# Side-chain changes in a nanobody designed against Mth938-like domain-containing protein

The target was Mth938-like domain-containing protein: MLTDKPSPKIDDFRFGRIIINNKPYHHDVIIFPDHIKPNWRRKEGHMLYVEDLEEVLAYSPDKLIVGCGTFSKMKVPESTLEILKSKGINVVVQKTQEACKTYNQLKQKSNIVAALHLTC

The starting nanobody, numbered sequentially along its chain, was: EVQLVESGGGLVQPGGSLRLSCAASGVTSRILAMGWFRQAPGKGREFVATHFTILGEDRTNYADSVKGRFTISRDNAGNSVYLQMNSLRAEDTAVYYCLFKIAAGSDSSDSSRYWGQGTQVTVSS

This is the structural model for those sequences.
């Protein structure tokens, strides 16, 4: 087991801003155990397709936590969920405030990635 | 009893090449992904490359730091994965670990990640 460095910690979340390991981010992010992908963009702003998650699929985590926005405006099609399941990735979809809490609670227990929409 | 055996590490000069191999034994279910991670002294483990399938298509993905220099591949039998490392740099010095993600049965959501013991790659003049 590789254990030298703890996964990033989410310090605070507000609409349009997230602080991770004491650094602010003002656009959507993907948090991997070993790095943070800033300025994460999707082909369609309120839809999450598998093409938007290729780096996540490549990382092959045990679990993906999706923050779908403060008002759940980012939608996750059933087809996206089925593809992730077929790759052994368990998916949790929550409003982003709850997704941040879930991520912080679980990040040390399993290999977890968080894909977070910071606004609507 | 899945077991992974890495090989191919060693000492090489900057600009040189190495090929890492990882052979899996005891695999009785679908392999969902195969890949390589590395860990340098004093740093955390980082992603290097993965081979996986999506919608019936083979895909590869690489960390930005290795794109264009490293190539992941697998054999036709599907139980070995390789990492061809070209144009090696000092910052590539690390222990390299292979990863297999294997379904535990008919349901892919019940899967496990398996790691090798690691092979040392040292890039030094």
């Amino acid at each position: 087991m590789l254990t030298d460095k703890p996964s990033p910690k989410i310090d605070d979340f507000r609409f349009g801003r997230i602080i991770i390991n004491n650094k602010p981010y003002h656009h959507d992010v993907i948090i991997f155990p070993d790095h943070i992908k800033p300025n994460w963009r999707r082909k369609e702003g309120h839809m999450l397709y598998v093409e938007d998650l290729e780096e996540v699929l490549a990382y092959s985590p045990d679990k993906l936590i999706v923050g779908c926005g403060t008002f759940s405006k980012m939608k996750v099609p059933e087809s996206t969920l089925e593809i992730l399941k077929s790759k052994g990735i368990n998916v949790v979809v929550q409003k982003t405030q709850e997704a941040c809490k879930t991520y912080n609670q679980l990040k040390q227990k399993s290999n977890i990635v968080a894909a977070l929409h910071l606004t609507c | 009893e899945v077991q992974l055996v890495e090989s191919g590490g060693g000492l090489v000069q900057p600009g040189g090449s190495l090929r890492l191999s990882c052979a899996a034994s005891g695999v009785t279910s679908r392999i969902l992904a195969m890949g390589w991670f590395r860990q340098a002294p004093g740093k955390g483990r980082e992603f290097v490359a993965t081979h996986f399938t999506i919608l019936g298509e083979d895909r590869t993905n690489y960390a930005d730091s290795v794109k264009g220099r490293f190539t992941i591949s697998r054999d036709n039998a599907g139980n070995s994965v390789y990492l061809q490392m070209n144009s090696l740099r000092a910052e590539d010095t690390a222990v390299y670990y292979c990863l297999f993600k294997i379904a535990a049965g008919s349901d892919s959501s019940d899967s496990s990640r398996y790691w090798g013991q690691g092979t040392q790659v040292t890039v030094s003049s």

All structures and outcomes here were computed, and none was measured in an assay.

## Round 1: T50N/I54F/R59G/S108Y

After T50N/I54F/R59G/S108Y, the binder showed a large predicted loss in affinity relative to the parent sequence. In CDR2, T50 had hydrogen-bonded to the backbone of target A58, I54 had lain against target V50 and L57, and R59 had formed a salt bridge with target E54. In CDR3, S108 had bonded to the backbone of target S86. The variant could not be placed reliably, and no single change could be blamed.

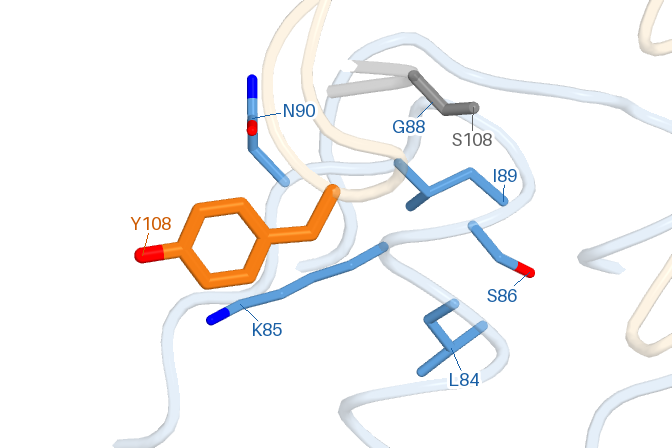
S108Y, overlaid on the parent's pose near target K85, S86 and G88, with the old side chain gray, the new one orange and target residues blue. Throughout, dashed lines are the polar contacts of just the one model drawn; the text follows the consensus of the predictions, so the two can differ.

## Round 2: T53E

T53E came out level with the parent sequence in predicted binding and was not kept. This CDR2 position lost a side-chain hydrogen bond to target K87 but retained the one from its backbone, suggesting that the threonine hydroxyl was dispensable.

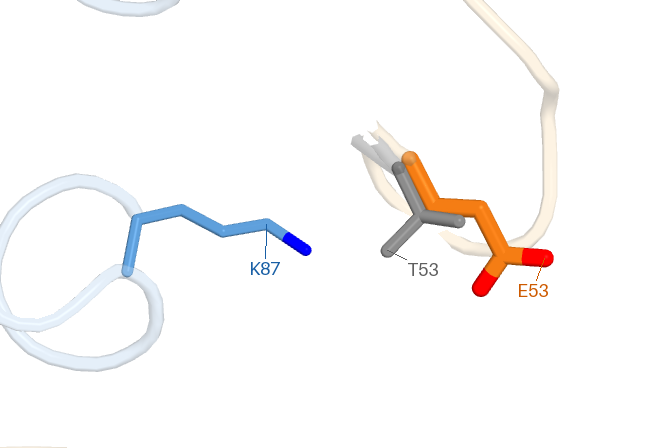
T53E beside target K87.

## Round 3: F52Y/I54E/L55S/S108P

The F52Y/I54E/L55S/S108P mutant looked like a large step backward in the model. Binder Y52 gained a hydrogen bond to the backbone of target L57, but the glutamate replacing I54 made no lasting contact, and S55 only grazed target S86 where leucine had met I83. P108 lost serine's bond to S86, and the backbone bonds from binder F47 and T53 also disappeared. Making the greasy CDR2 tip polar was a plausible, though unisolated, cause.

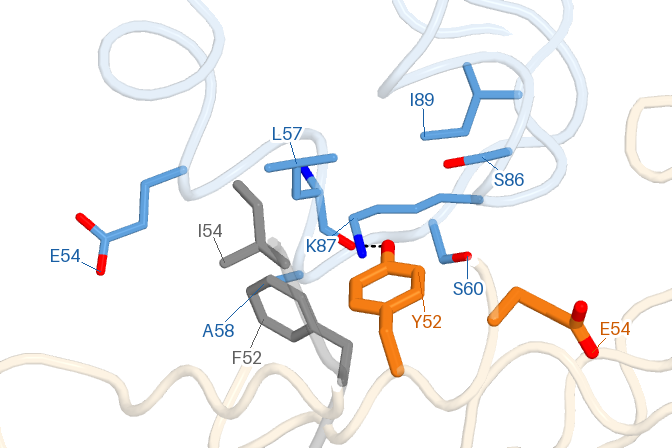
F52Y and I54E near target E54, L57, A58 and K87.

## Round 4: L32T/T50Y/T53Y/L55Y

Carrying L32T/T50Y/T53Y/L55Y, the modelled complex appeared far less stable than with the parent sequence. L32, in CDR1, had rested against target K87, while the CDR2 residues had engaged target A58, K87 and I83. The tyrosines may have crowded this surface, but there was no dependable pose to confirm it.

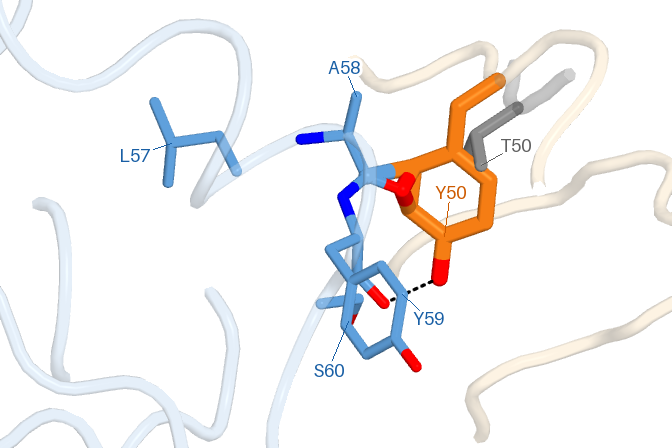
T50Y near target L57, A58, Y59 and S60.

## Round 5: L32F

L32F brought a predicted loss in affinity. The ring kept leucine's contact with target K87 and reached G88, but binder K101, in CDR3, lost its hydrogen bond to the K87 backbone, and binder S108 no longer nestled against S86. The added bulk seemed to disturb its neighbours.

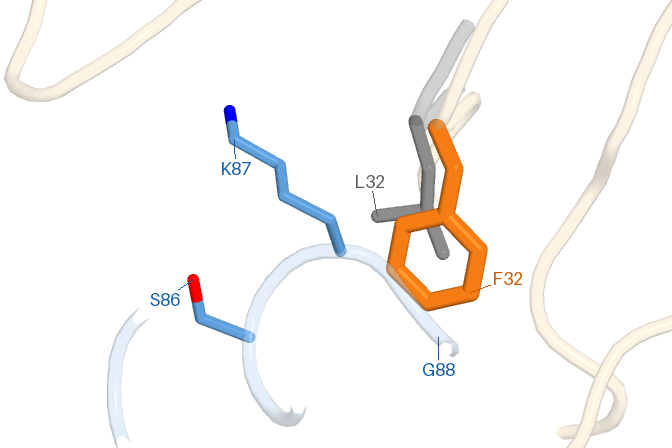
L32F against target S86, K87 and G88.

## Round 6: F52D/L55P/K101F/R113E

F52D/L55P/K101F/R113E was predicted to fall far behind the parent sequence, and its placement was uncertain. Binder F52 and L55 had covered target L57, A58 and I83. In CDR3, K101 had bonded to the backbone of target P61, K87 and G88, and R113 to that of S60. Neither phenylalanine nor glutamate can normally donate such side-chain hydrogen bonds, although the CDR2 changes could also have caused the loss.

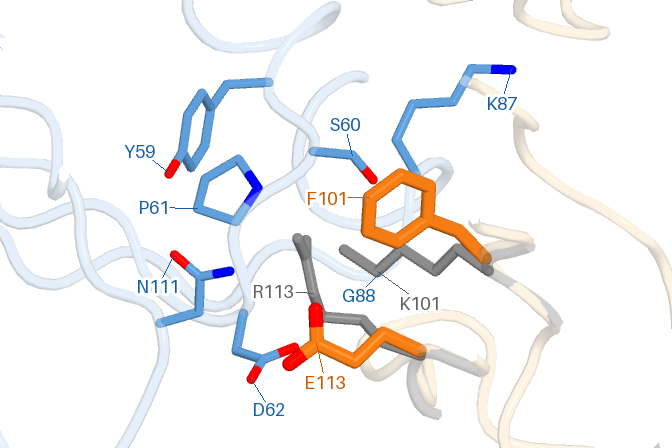
K101F and R113E, overlaid on the parent's pose near target S60, P61, D62, K87 and G88.

## Round 7: S29G/M34Q/T53E/A104T

The S29G/M34Q/T53E/A104T mutant looked like a predicted improvement and became the parent sequence. Binder E53 kept its backbone bond to target K87, while positions 29 and 34 in CDR1 and 104 in CDR3 had no persistent target contact before or after. These contacts did not explain the gain. Since T53E alone had been neutral, the other changes probably contributed, perhaps through loop shape.

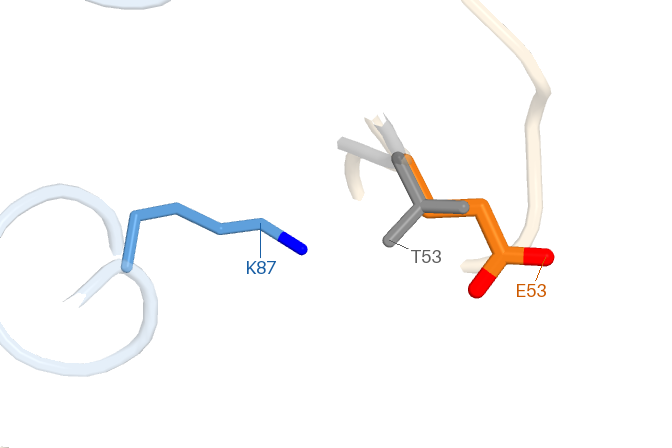
T53E beside target K87.

## Round 8: T50N/I54Y/R59S/S108T

Carrying T50N/I54Y/R59S/S108T, the complex was predicted to be much less stable than that of the new parent sequence, and no reliable arrangement emerged. The changes replaced binder T50 at target A58, I54 (now against I83) and S108 at S86, and removed R59's salt bridge to target E54. The same positions had been changed in round 1, and again their effects could not be separated.

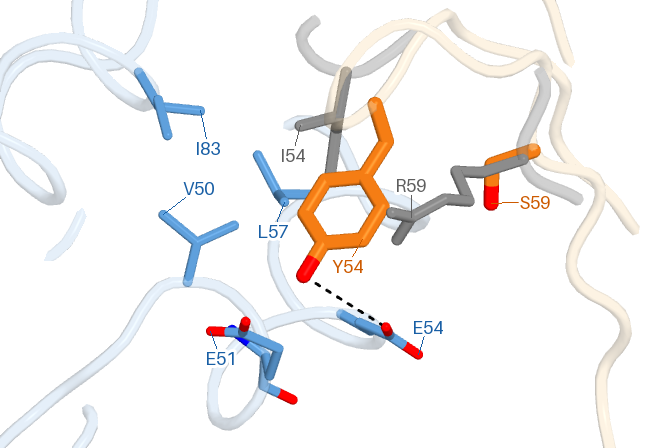
I54Y and R59S near target V50, E54, L57 and I83.

## Round 9: S109N

After S109N, the binder showed parity with the parent sequence in predicted affinity, and serine was retained. Both small polar residues leaned on target K85, so this CDR3 position appeared to have some latitude.

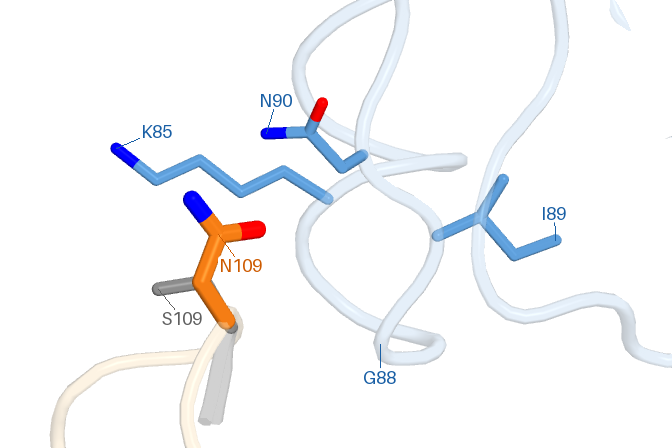
S109N near target K85, G88 and N90.

## Round 10: F52L

F52L was computed to be level with the parent sequence and was not adopted. Leucine kept the contact with target L57 and exchanged A58 for K87, while binder L55 took over from I54 against target I83. A hydrophobic side chain could apparently serve here without being aromatic.

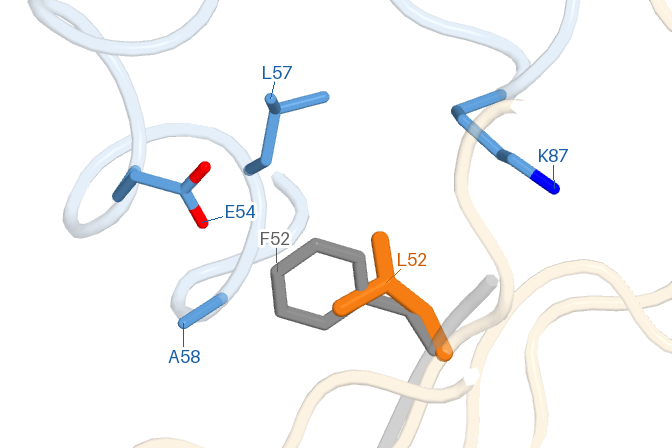
F52L near target L57, A58 and K87.

## Round 11: R113K

R113K made no clear difference in the model, so arginine stayed. Lysine preserved the hydrogen bond to the backbone of target S60 and added a salt bridge to D62 and a bond to N111. Either positively charged donor seemed adequate, and the extra contacts brought no evident benefit.

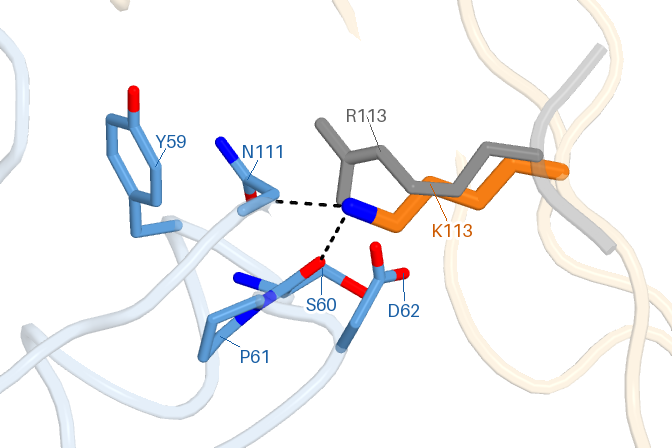
R113K near target S60, D62 and N111.

## Round 12: L32Y

With L32Y, the modelled complex appeared less stable than with the parent sequence. Tyrosine spread from target K87 onto S86 and G88, but binder I54 left target I83, and K101 again lost its bond to the K87 backbone. The echo of L32F suggested that a ring here interferes with K101.

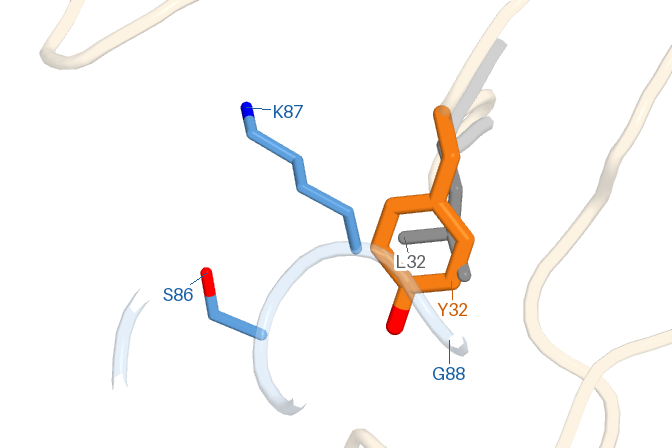
L32Y against target S86, K87 and G88.

## Round 13: R30K/F52I/S109K/R113L

After R30K/F52I/S109K/R113L, predicted affinity fell sharply, and the binder had no trustworthy placement. R30K conserved a CDR1 positive charge that had sat near target K87, S109K introduced another where serine had touched target K85, and F52I reshaped the residue covering L57 and A58. R113L removed the donor to the S60 backbone. Repulsion, poorer fit or the lost bond could each have contributed.

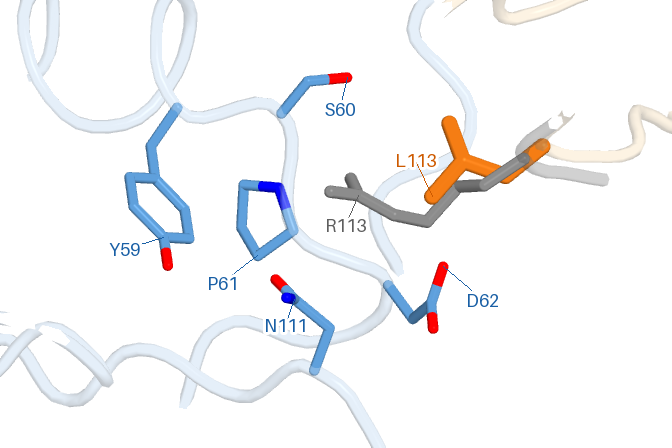
R113L, overlaid on the parent's pose near target S60, D62 and N111.

## Round 14: R113F

Tried alone, R113F came out far behind the parent sequence in the prediction, with its pose unresolved. Phenylalanine can neither replace arginine's bond to the backbone of target S60 nor complement the nearby D62. Given that lysine was tolerated, the site probably called for a positively charged hydrogen-bond donor.

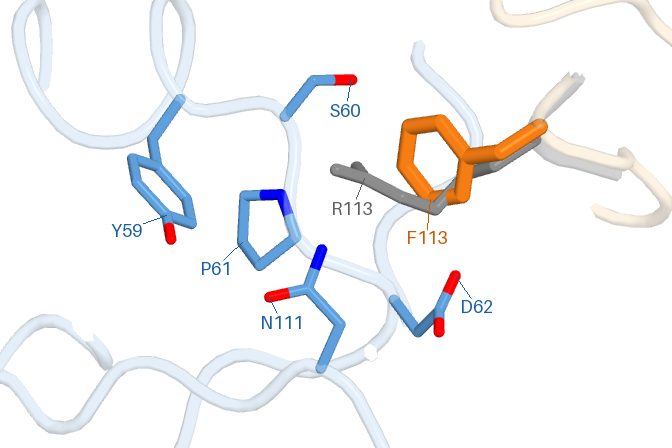
R113F near target S60, D62 and N111.

## Round 15: F52D

The F52D mutant looked like a major predicted setback. Aspartate only brushed target L57, A58 and K87, binder T50 lost its close fit against A58, and binder R59 lost its salt bridge to target E54. Unlike leucine, a short charged side chain presumably could not cover this hydrophobic stretch of helix.

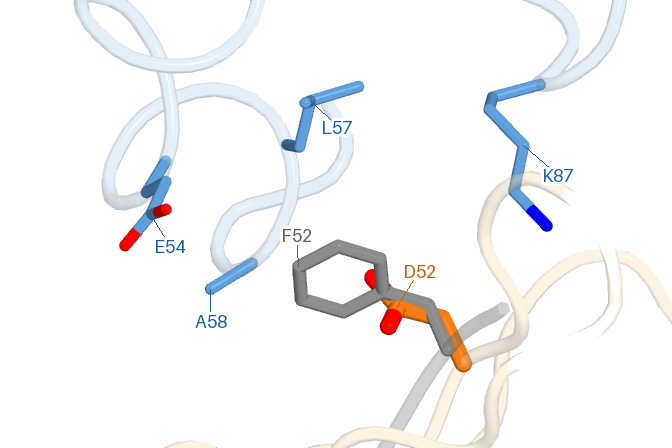
F52D near target E54, L57, A58 and K87.

## Round 16: T50F

Carrying T50F, the complex was computed to be far less stable than with the parent sequence and had no well-defined geometry. Threonine had fitted against target A58 and bonded to its backbone, whereas phenylalanine is larger and lacks the hydroxyl. Asparagine and tyrosine had also appeared only in much poorer combinations, consistent with a need for a compact polar residue.

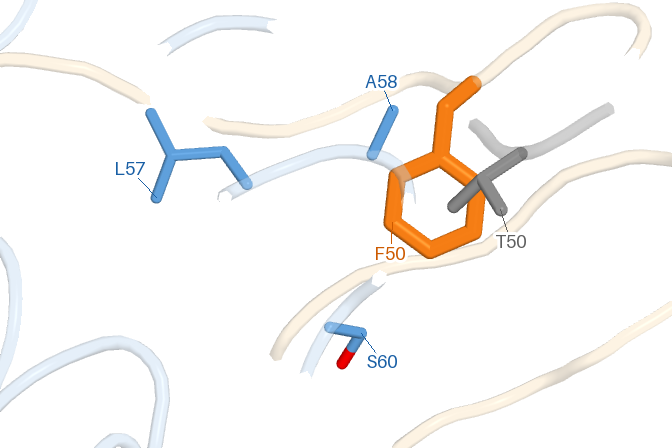
T50F near target L57, A58 and S60.

## Round 17: A33V

After A33V, the binder showed a predicted gain in affinity over the parent sequence, and the change was kept. In CDR1, alanine had scarcely reached target S60, whereas valine sat firmly against it. Binder N61 also gained a hydrogen bond to target E54, and R113 a salt bridge to D62. The larger side chain may have filled a small gap and settled the surrounding interface.

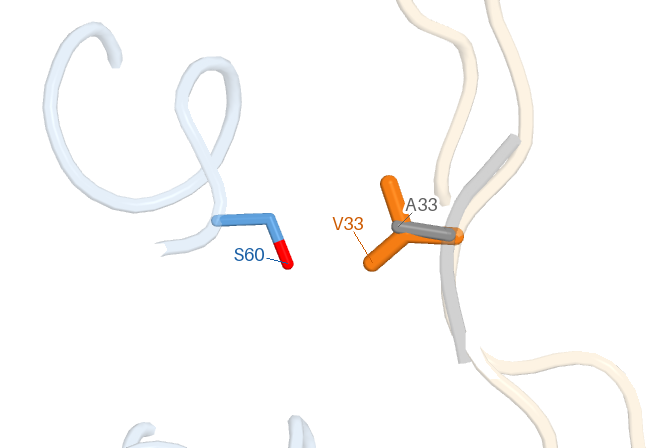
A33V against target S60.

## What the predictions favored

The best design carried S29G/A33V/M34Q/T53E/A104T. It was predicted to bind far better than the starting nanobody, with a confidently modelled interface.

Its sequence was: EVQLVESGGGLVQPGGSLRLSCAASGVTGRILVQGWFRQAPGKGREFVATHFEILGEDRTNYADSVKGRFTISRDNAGNSVYLQMNSLRAEDTAVYYCLFKIATGSDSSDSSRYWGQGTQVTVSS

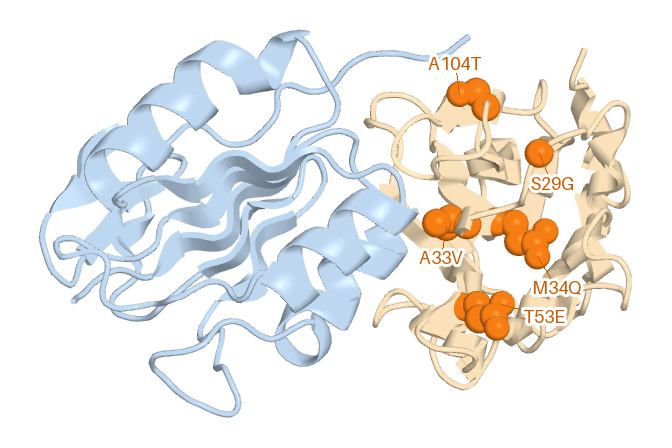
The final complex, with the target pale blue, the binder pale orange and side chains that differ from the start as orange spheres.

The predictions favored hydrophobic cover for the target's helices: phenylalanine or leucine at binder position 52 against L57, with I54 or L55 reaching I83. They favored threonine at position 50 beside target A58, valine at 33 against S60, leucine at 32 against K87, and arginine or lysine at 113 for the S60 backbone and D62. Binder K101, bonded to the target backbone at P61, K87 and G88, and binder R59, paired with target E54, also appeared worth keeping, although neither was changed alone. Framework residues F37, R45, F47 and Y97 were never varied and supported the interface at target L2, D34, A58 and Y59.

Binder positions 53 and 109 tolerated the polar replacements tried singly. The changes to avoid, on these predictions, were aromatic rings at 32, 50 and 113, aspartate at 52, and replacing several interface residues at once.